# Side-chain swaps in a minibinder against an IS3 family transposase

The target is an IS3 family transposase from the Terrabacteria group.

Target sequence: MKRTRHTPEQIIRKLKTADQLLAQGQTVADACRVLEVSQPTYHRWRQLYGGMKAEEAKRLSQLEKENARLKRLLAEAELDKAMLKDLAGGKLLSPERRRRAVTVLQERYRASQRRVCRLVGQHRSSQRHVGKVADLEEAKLRHRLREIAAEHIRWGRRMAHRLLRREGWTVNHKRVHRLWREENLQRPTPRKQKRARPADGSVRRHQAEHPHQVWAMDFQFDATADGRRLKFLNVIDEHSRLCLAIRVGRRCKSRDVVAVLEELTSLYPAPAFIRSDNGPEFIAHALKRWSENSGTTTAYIEPGSPWQNGFAESFNSRFRDELLNTELFTTVSEAQTLADRWRWEYNTLRPHSALQGRTPLEAAQPAAA

Starting binder sequence: MSLAEKLKKFKELVEEMNLEEAKELIKEIFRYAFANGMDAFITMMFLDLYYQVKNWGDLSKPIIVFDSEYLIRELEQ

Computed backbone of the complex, before any changes:
Amino acid sequence: MKRTRHTPEQIIRKLKTADQLLAQGQTVADACRVLEVSQPTYHRWRQLYGGMKAEEAKRLSQLEKENARLKRLLAEAELDKAMLKDLAGGKLLSPERRRRAVTVLQERYRASQRRVCRLVGQHRSSQRHVGKVADLEEAKLRHRLREIAAEHIRWGRRMAHRLLRREGWTVNHKRVHRLWREENLQRPTPRKQKRARPADGSVRRHQAEHPHQVWAMDFQFDATADGRRLKFLNVIDEHSRLCLAIRVGRRCKSRDVVAVLEELTSLYPAPAFIRSDNGPEFIAHALKRWSENSGTTTAYIEPGSPWQNGFAESFNSRFRDELLNTELFTTVSEAQTLADRWRWEYNTLRPHSALQGRTPLEAAQPAAA
Amino acid sequence: MSLAEKLKKFKELVEEMNLEEAKELIKEIFRYAFANGMDAFITMMFLDLYYQVKNWGDLSKPIIVFDSEYLIRELEQ
């Protein structure tokens, strides 16, 4: 049998034809004969592309090609930049000449000192020999803003600025606004999500201070076209919003939760905490044993207090709106394939205003040295 | 071994159908790329390779070989 490479759009069209044949009561074997593909090939296509429209597959292929082209152009620009840095900052310039160059470039191009120092190979400490104290003070200010936001979740940047002024900080409101945005302290806009409020009206917001400090996990439910249940286990990194896993199955027991966590800690740095509700899958002996053996602490939310797992709930709402509500699943394998594709887009292509326009993957990786 | 050399070994392991060693090697490659803040799409492609080995199917071998060859070229530039 001759091997033929199909485009993603051709695969999607053949899968739609197969769906029509199956709906007419034909078998998978009959559909594969009509499509002129083997049953193993058909099942792999279903796993990879099931439920995806031909236009979406074509669009994805086009975006991947454009991405590769853009990466090549960026690599060329980075090489040119590296050569210019060698000429400007390498063996030809003393630190004093570099300081003058930084000052001129900042004035001429209205560029930040950080960007210009990086371009000419000058350390910022060498450019401003007392700047170490200012960087430390900004770090303290950022930490204090995070504390204020956690203690007073109903406060916006204006109330935080007022409190800072009362505490003796010398900071204007524009600087607080910038830092408030950079630290992801802006309140989420309520939209399609049903809001849960505590009886006393207080909700403590606590943002993880770095990636892989706190993972949140939760379940979400849907059904296949035949009405049989689907259960999703969603795991996210709270700091970066990175979606670490979406496990699809008919059931998800504590052993399945442990298997996901073991896989994730073999791929990513282990978290200090895992946040979940008190559901039976999360309080079972198997998860407690895993937590004790791994050194990861399980942080359960209080019963009836779903707002304490707000990052997982926010993610679940977006996942439902964008995938679950727009797709009709036929099998667990199809749902898993579509969830994996959606997770890839969510992590790599979708900018978040809360991440200063970065994607979750960009926010989850360590800063470049 | 460089990351490109490790990825070449990964490709060879897959071609030989040594999937358990391939799975462990690609996991190591992903962890390195993620920890060092490498390009986001390249890093995610390594993760996709891990799942292709883990969820092995009829198309896995040609997909892995194709993507590995692309990635090796990107790493060697």

All structures and binding effects described here are computed rather than measured.

## Variant 1: F41V + D58S + Y70K

The predicted effect of F41V + D58S + Y70K on binding is roughly neutral. F41, in binder helix 3, rests against target W344 and L349. The smaller valine loses both contacts, and the pose shifts. Binder positions 58, in a loop, and 70, in helix 4, have no lasting target contact before or after. The aromatic packing at 41 appears dispensable in this combination. The starting design remains the current lead.

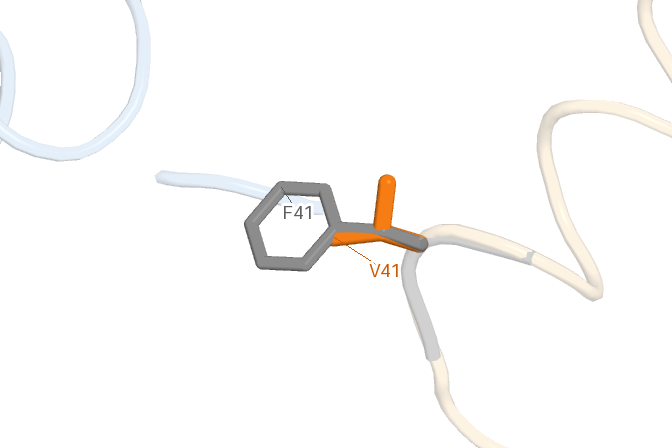
F41V, with the old side chain gray and the new one orange; target residues, blue in close-ups, are too distant to be drawn here. Throughout, dashed lines are the polar contacts of just the one model drawn; some don't hold up in repeat predictions, and the text doesn't count them.

## Variant 2: A40V + T43V + M44E

In the A40V + T43V + M44E variant, predicted recognition of the target improves over the current lead. All three swaps lie in helix 3, and the pose shifts. V40 keeps alanine's contact with target L361 and also reaches E362, while V43, like threonine, only grazes target Q365. E44 lies against target W344 and T348, as methionine does, but gives up L361.

A fuller fit at 40 or an acid near target R343 could help, though neither is tested alone. All three swaps are carried forward.

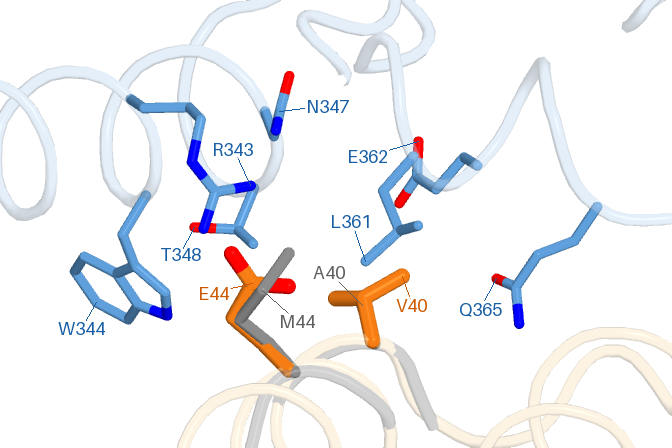
M44E and A40V, with target residues including R343, W344, T348, L361 and E362.

## Variant 3: R31L + V40Y + P62A

R31L + V40Y + P62A against the target: essentially no predicted effect. In helix 2, L31 retains contact with target L267 but cannot form arginine's hydrogen bond to the S266 backbone. Y40 keeps target L361 and trades E362 for A364, Q365 and P366. P62A, in helix 4, removes a faint contact with target V28. Gains and losses may cancel, although the binder adopts a different pose, which complicates the comparison. The current lead stays.

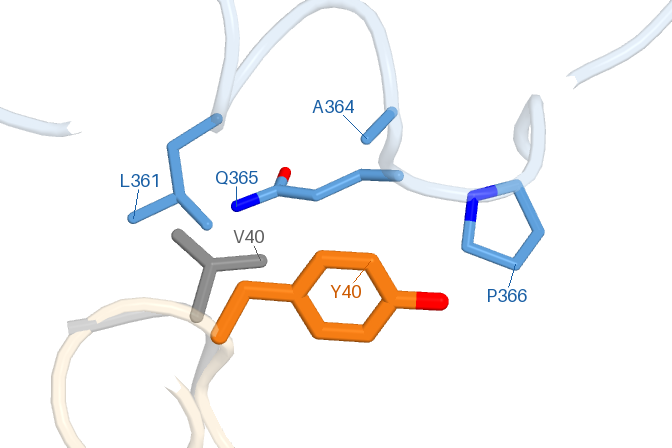
V40Y beside target L361, A364, Q365 and P366.

## Variant 4: R31K + Y51M + Y70R

In models of the complex, R31K + Y51M + Y70R binds less favorably than the current lead. K31 preserves the positive charge and the contact with target L267, but loses the hydrogen bond to the S266 backbone. In helix 3, M51 drops tyrosine's marginal contacts with target E263, L267 and R343. Binder position 70 remains unengaged.

As the pose shifts, binder F41 gains target L349 and binder L47 leaves target L267. The lost hydrogen bond is unlikely to be the whole explanation, since variant 3 tolerates that loss. None of these swaps is kept.

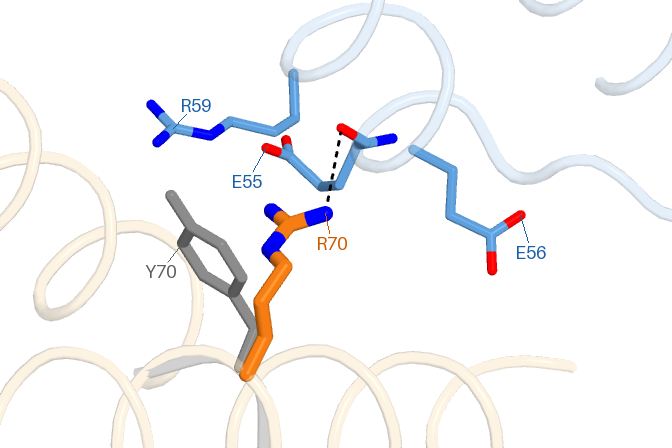
Y70R with target E55, E56 and R59.

## Variant 5: A35F + L47E

The computed effect of A35F + L47E on binding is strongly detrimental. In helix 2, A35 brushes target P366, whereas F35 settles against P269. In helix 3, L47E exchanges hydrophobic contact with target L267 for a salt bridge to R343. Binder R31 also gains a hydrogen bond to the target L267 backbone.

One possible reason is that stripping water from a carboxylate beside a nonpolar patch costs more than the salt bridge returns. The bulk at 35 could also be responsible. The current lead is unchanged.

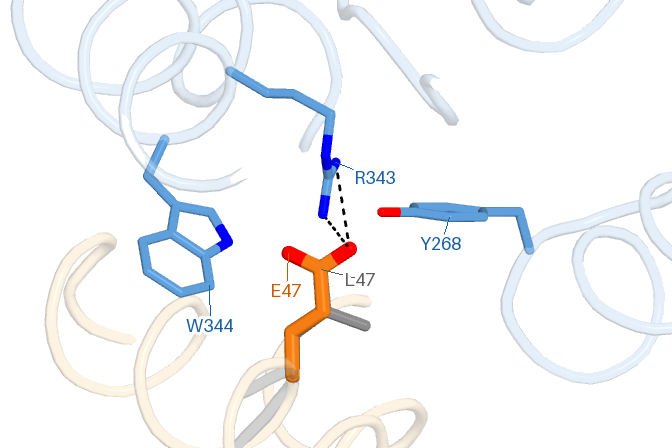
L47E among target Y268, R343 and W344.

## Variant 6: R31I + Y51L + F66L

In the R31I + Y51L + F66L variant, predicted recognition is far poorer than in the current lead. No reliable pose emerges, so only the old contacts can be read. Binder R31 hydrogen-bonds to the target S266 backbone and leans on L267, binder Y51 skims target E263, L267 and R343, and binder F66, in helix 4, meets target Q39 and H43. The swaps replace polar or aromatic groups with aliphatic ones, but the damage cannot be assigned to any one site. All are dropped.

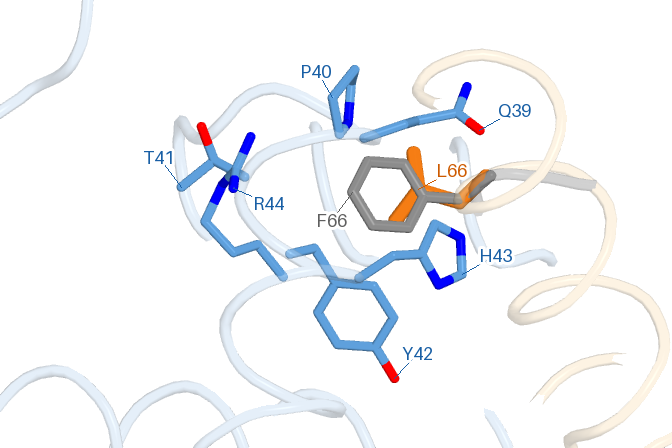
F66L, overlaid on the current lead's pose, near target Q39, Y42, H43 and R44.

## Variant 7: E44K + I63T

E44K + I63T against the target: predicted to be unfavorable. The pose shifts, and K44 holds on to target T348 but loses W344. I63T, in helix 4, removes a slight contact with target R46. Reversing the charge at 44 may be costly near target R343, which would agree with variant 2, though both comparisons include other swaps. The current lead keeps E44 and I63.

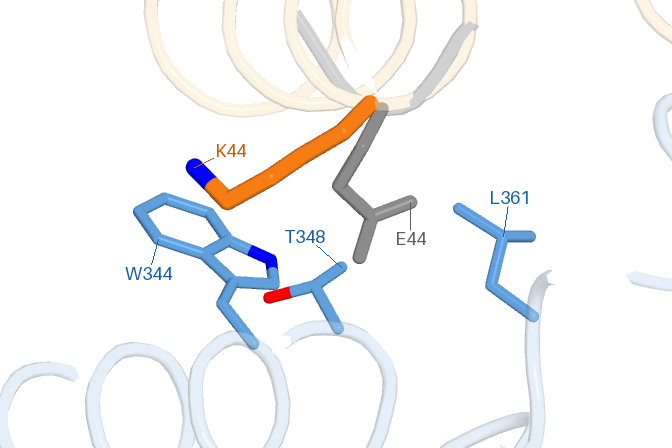
E44K with target W344, T348 and L361.

## Variant 8: E20S + A35G + G57T

In the modelled complex, E20S + A35G + G57T binds more favorably than the current lead. Binder positions 20, in helix 2, and 57, in a loop, make no persistent target contact with either side chain. G35 just brushes target P366, as alanine does. The pose shifts, but the contacts do not explain the gain. This variant becomes the current lead.

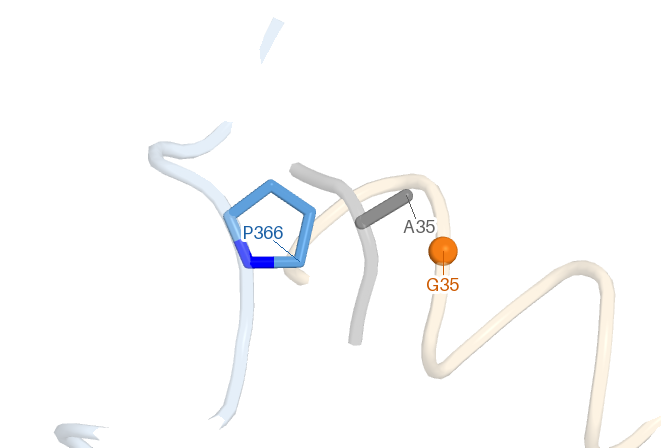
A35G next to target P366.

## Variant 9: L13Y + E16Q

The expected effect of L13Y + E16Q on binding is about neutral. Both positions sit in helix 1, and neither engages the target before or after. Adding a ring and removing a charge plausibly matter little outside the interface. The swaps are not retained.

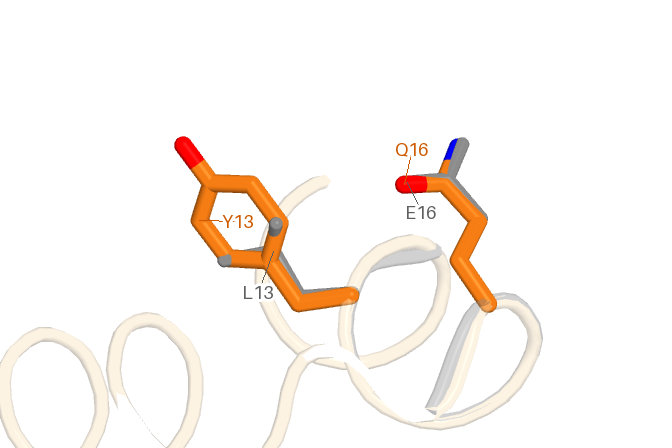
L13Y and E16Q, with no target residue near enough to draw.

## Variant 10: N36L + V43I + Y50V

With N36L + V43I + Y50V, computed recognition is far poorer than in the current lead, and the binder cannot be placed with confidence. In the lead, Y50 of helix 3 hydrogen-bonds to target E263 and lies against both E263 and L267. N36, in helix 2, lightly touches target P366 through A369, and V43 grazes target Q365.

Valine has neither the reach nor the hydroxyl of tyrosine, making Y50V a reasonable suspect, although it is not isolated. The current lead stands.

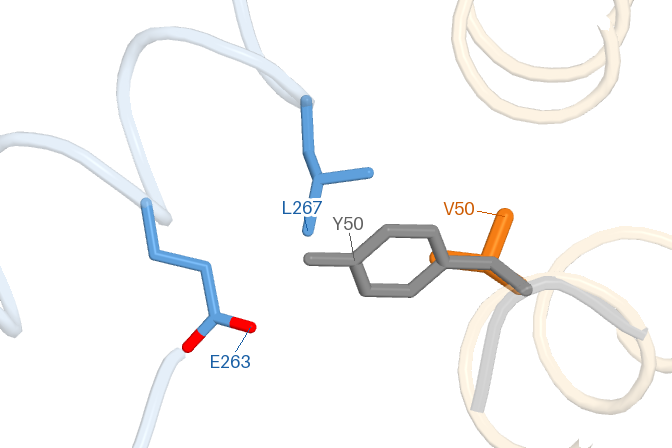
Y50V, overlaid on the current lead's pose, with target E263 and L267.

## Variant 11: K27E + A33I

K27E + A33I against the target: strongly unfavorable in the prediction, with no dependable pose. Both sites are in helix 2. In the current lead, K27 donates a hydrogen bond to target S266 and rests on L267, while A33 only just reaches target Q365. Glutamate is shorter than lysine and lacks its donor group, and isoleucine may crowd a site that accommodates alanine. Either could contribute, and neither is kept.

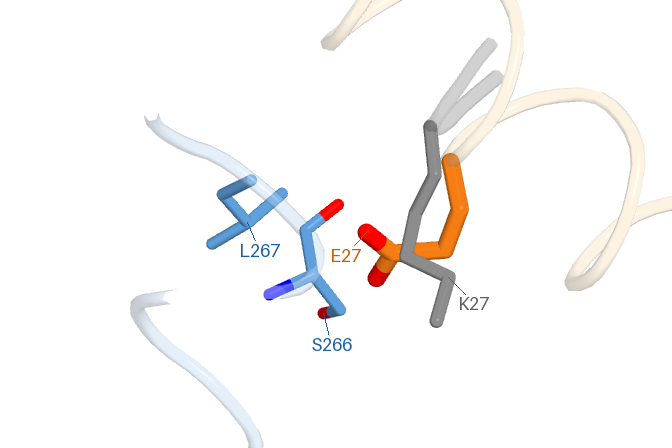
K27E, overlaid on the current lead's pose, beside target S266 and L267.

## Variant 12: M45Q + K54Q

In models of the complex, M45Q + K54Q binds about as favorably as the current lead. Both swaps are in helix 3, where position 45 has no stable target contact either way. K54 lies against target E263 and forms a salt bridge with it, whereas Q54 offers E263 a hydrogen bond in a shifted pose. A neutral donor seems able to stand in for the charge. The current lead stays.

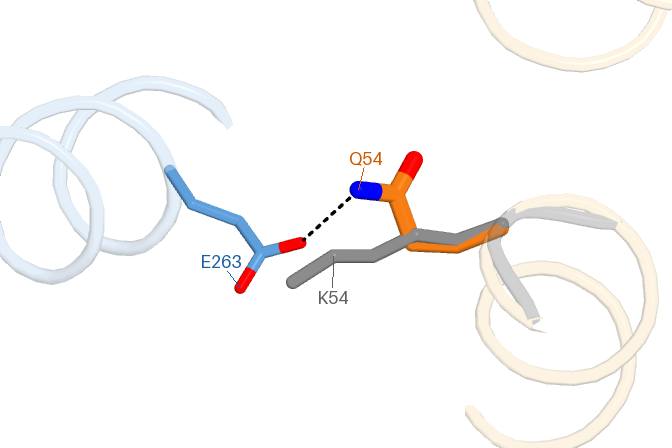
K54Q with target E263.

## Variant 13: F30Y + R31K + L47A

The predicted effect of F30Y + R31K + L47A on binding is severely detrimental, and no trustworthy pose results. In the current lead, F30 of helix 2 sits against target L267 and Y268, binder R31 also contacts L267, and binder L47 lightly touches both target residues.

All three swaps therefore alter the cover over one hydrophobic patch. An added hydroxyl at 30 and smaller side chains at 31 and 47 may together spoil that fit. None is carried forward.

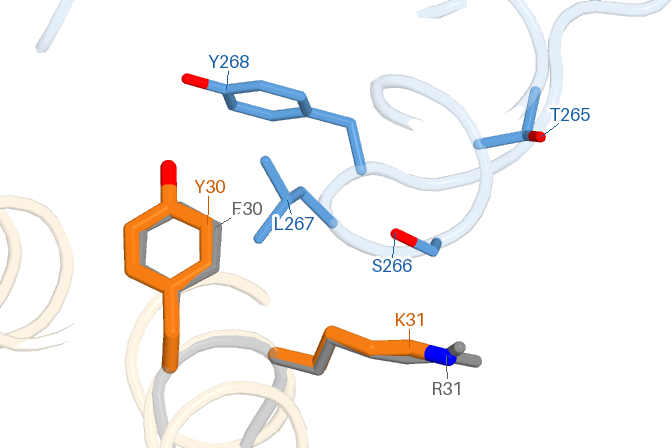
R31K and F30Y, overlaid on the current lead's pose, with target T265, S266, L267 and Y268.

## Variant 14: V43I + I63Q

In the V43I + I63Q variant, modelled recognition is poorer than in the current lead. I43 grazes target Q365 just as valine does. Binder I63 has no lasting contact in the lead, but Q63 hydrogen-bonds to the backbone of target R165 and W169, and also bonds to and rests against the R165 side chain.

The pose shifts: binder F41 picks up target R157 and H173, while binder M38 loses its backbone hydrogen bond to target Q365. The new contacts may come at the expense of the fit at the main site. Both swaps are dropped.

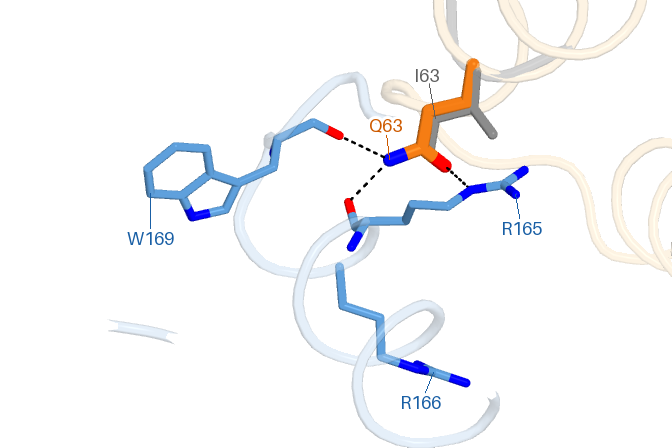
I63Q with target R165, R166 and W169.

## Variant 15: E16Q + Y51K

E16Q + Y51K against the target: predicted to be favorable. Binder position 16 stays out of the interface. Y51 only skims target E263, L267 and R343, and K51 puts a positive charge near R343, which alone should be repulsive. The pose shifts, and binder F41 gains contact with target W344.

Nearby target D340 may compensate for the repulsion, an attraction unavailable to the methionine and leucine tried at 51. E16Q also occurs in the neutral variant 9, which points toward Y51K without isolating it. Both swaps enter the current lead.

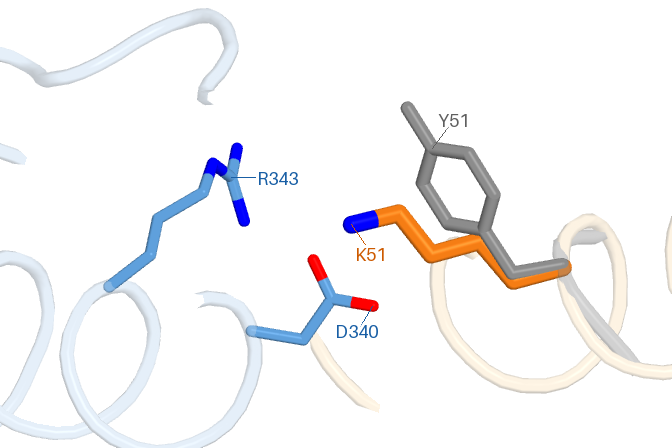
Y51K near target D340 and R343.

## Variant 16: F66D + E74R

In the modelled complex, F66D + E74R binds more favorably than the current lead. Both swaps lie in helix 4. Neither F66 in this lead nor D66 holds a steady target contact. R74 makes a glancing contact with target E76, where E74 has no lasting one. The charge reversal could add some attraction, but the pose shifts, and such a thin contact explains little. Both swaps are kept.

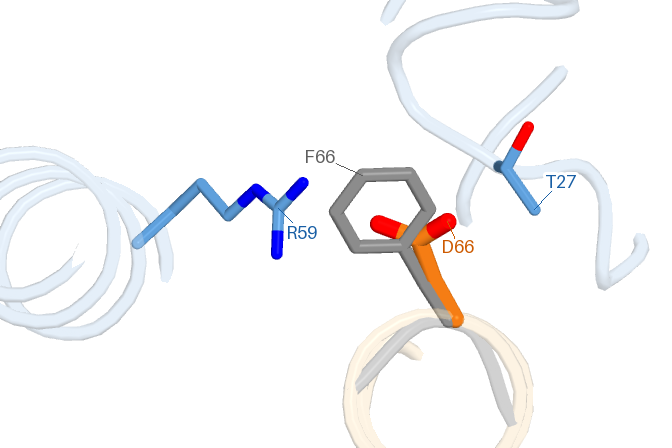
F66D with target T27 and R59.

## The final design

Variant 16 is the best design overall, with predicted binding far better than that of the start. It carries E16Q + E20S + A35G + A40V + T43V + M44E + Y51K + G57T + F66D + E74R, and its interface is modelled with confidence.

Final binder sequence: MSLAEKLKKFKELVEQMNLSEAKELIKEIFRYAFGNGMDVFIVEMFLDLYKQVKNWTDLSKPIIVDDSEYLIRRLEQ

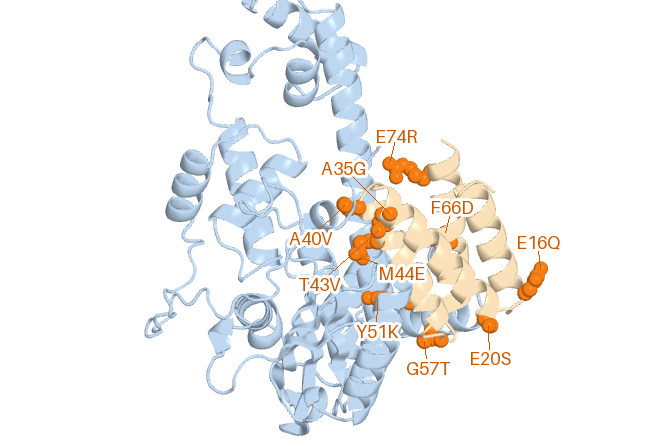
The whole final complex, with the target pale blue, the binder pale orange and side chains that differ from the start as orange spheres.

## What this target wants from a binder

The predictions favor an interface carried by binder helices 2 and 3, with a hydrophobic center. Binder F30 covers target L267 and Y268, and binder F34, never swapped, spans target H212, Y268, L361, A364 and Q365. The long side chains of binder K27 and R31 also rest on target L267, with R31 bonding to the S266 backbone. Binder V40 meets target L361 and E362, and the backbone of binder M38 bonds to target Q365. Binder F41 lies on target W344 and L349, though its ring appears replaceable.

Around this center, the predictions favor polar side chains matched to the target's charges. Target E263 is served by tyrosine at binder position 50 and a donor at 54, either lysine or glutamine. An acid suits position 44, where the final E44 forms a salt bridge with target R343 while lying against W344, T348 and L361. Lysine suits position 51, pairing with target D340 despite the nearby R343.

The predictions disfavor variants that put acids at binder positions 27 or 47, put lysine at 44, shrink Y50, make 51 nonpolar, or disturb several residues over target L267 at once. Each caution rests on combined swaps. New salt bridges or hydrogen bonds do not ensure better predicted binding when existing contacts are lost, and some gains come with almost no change in direct contact.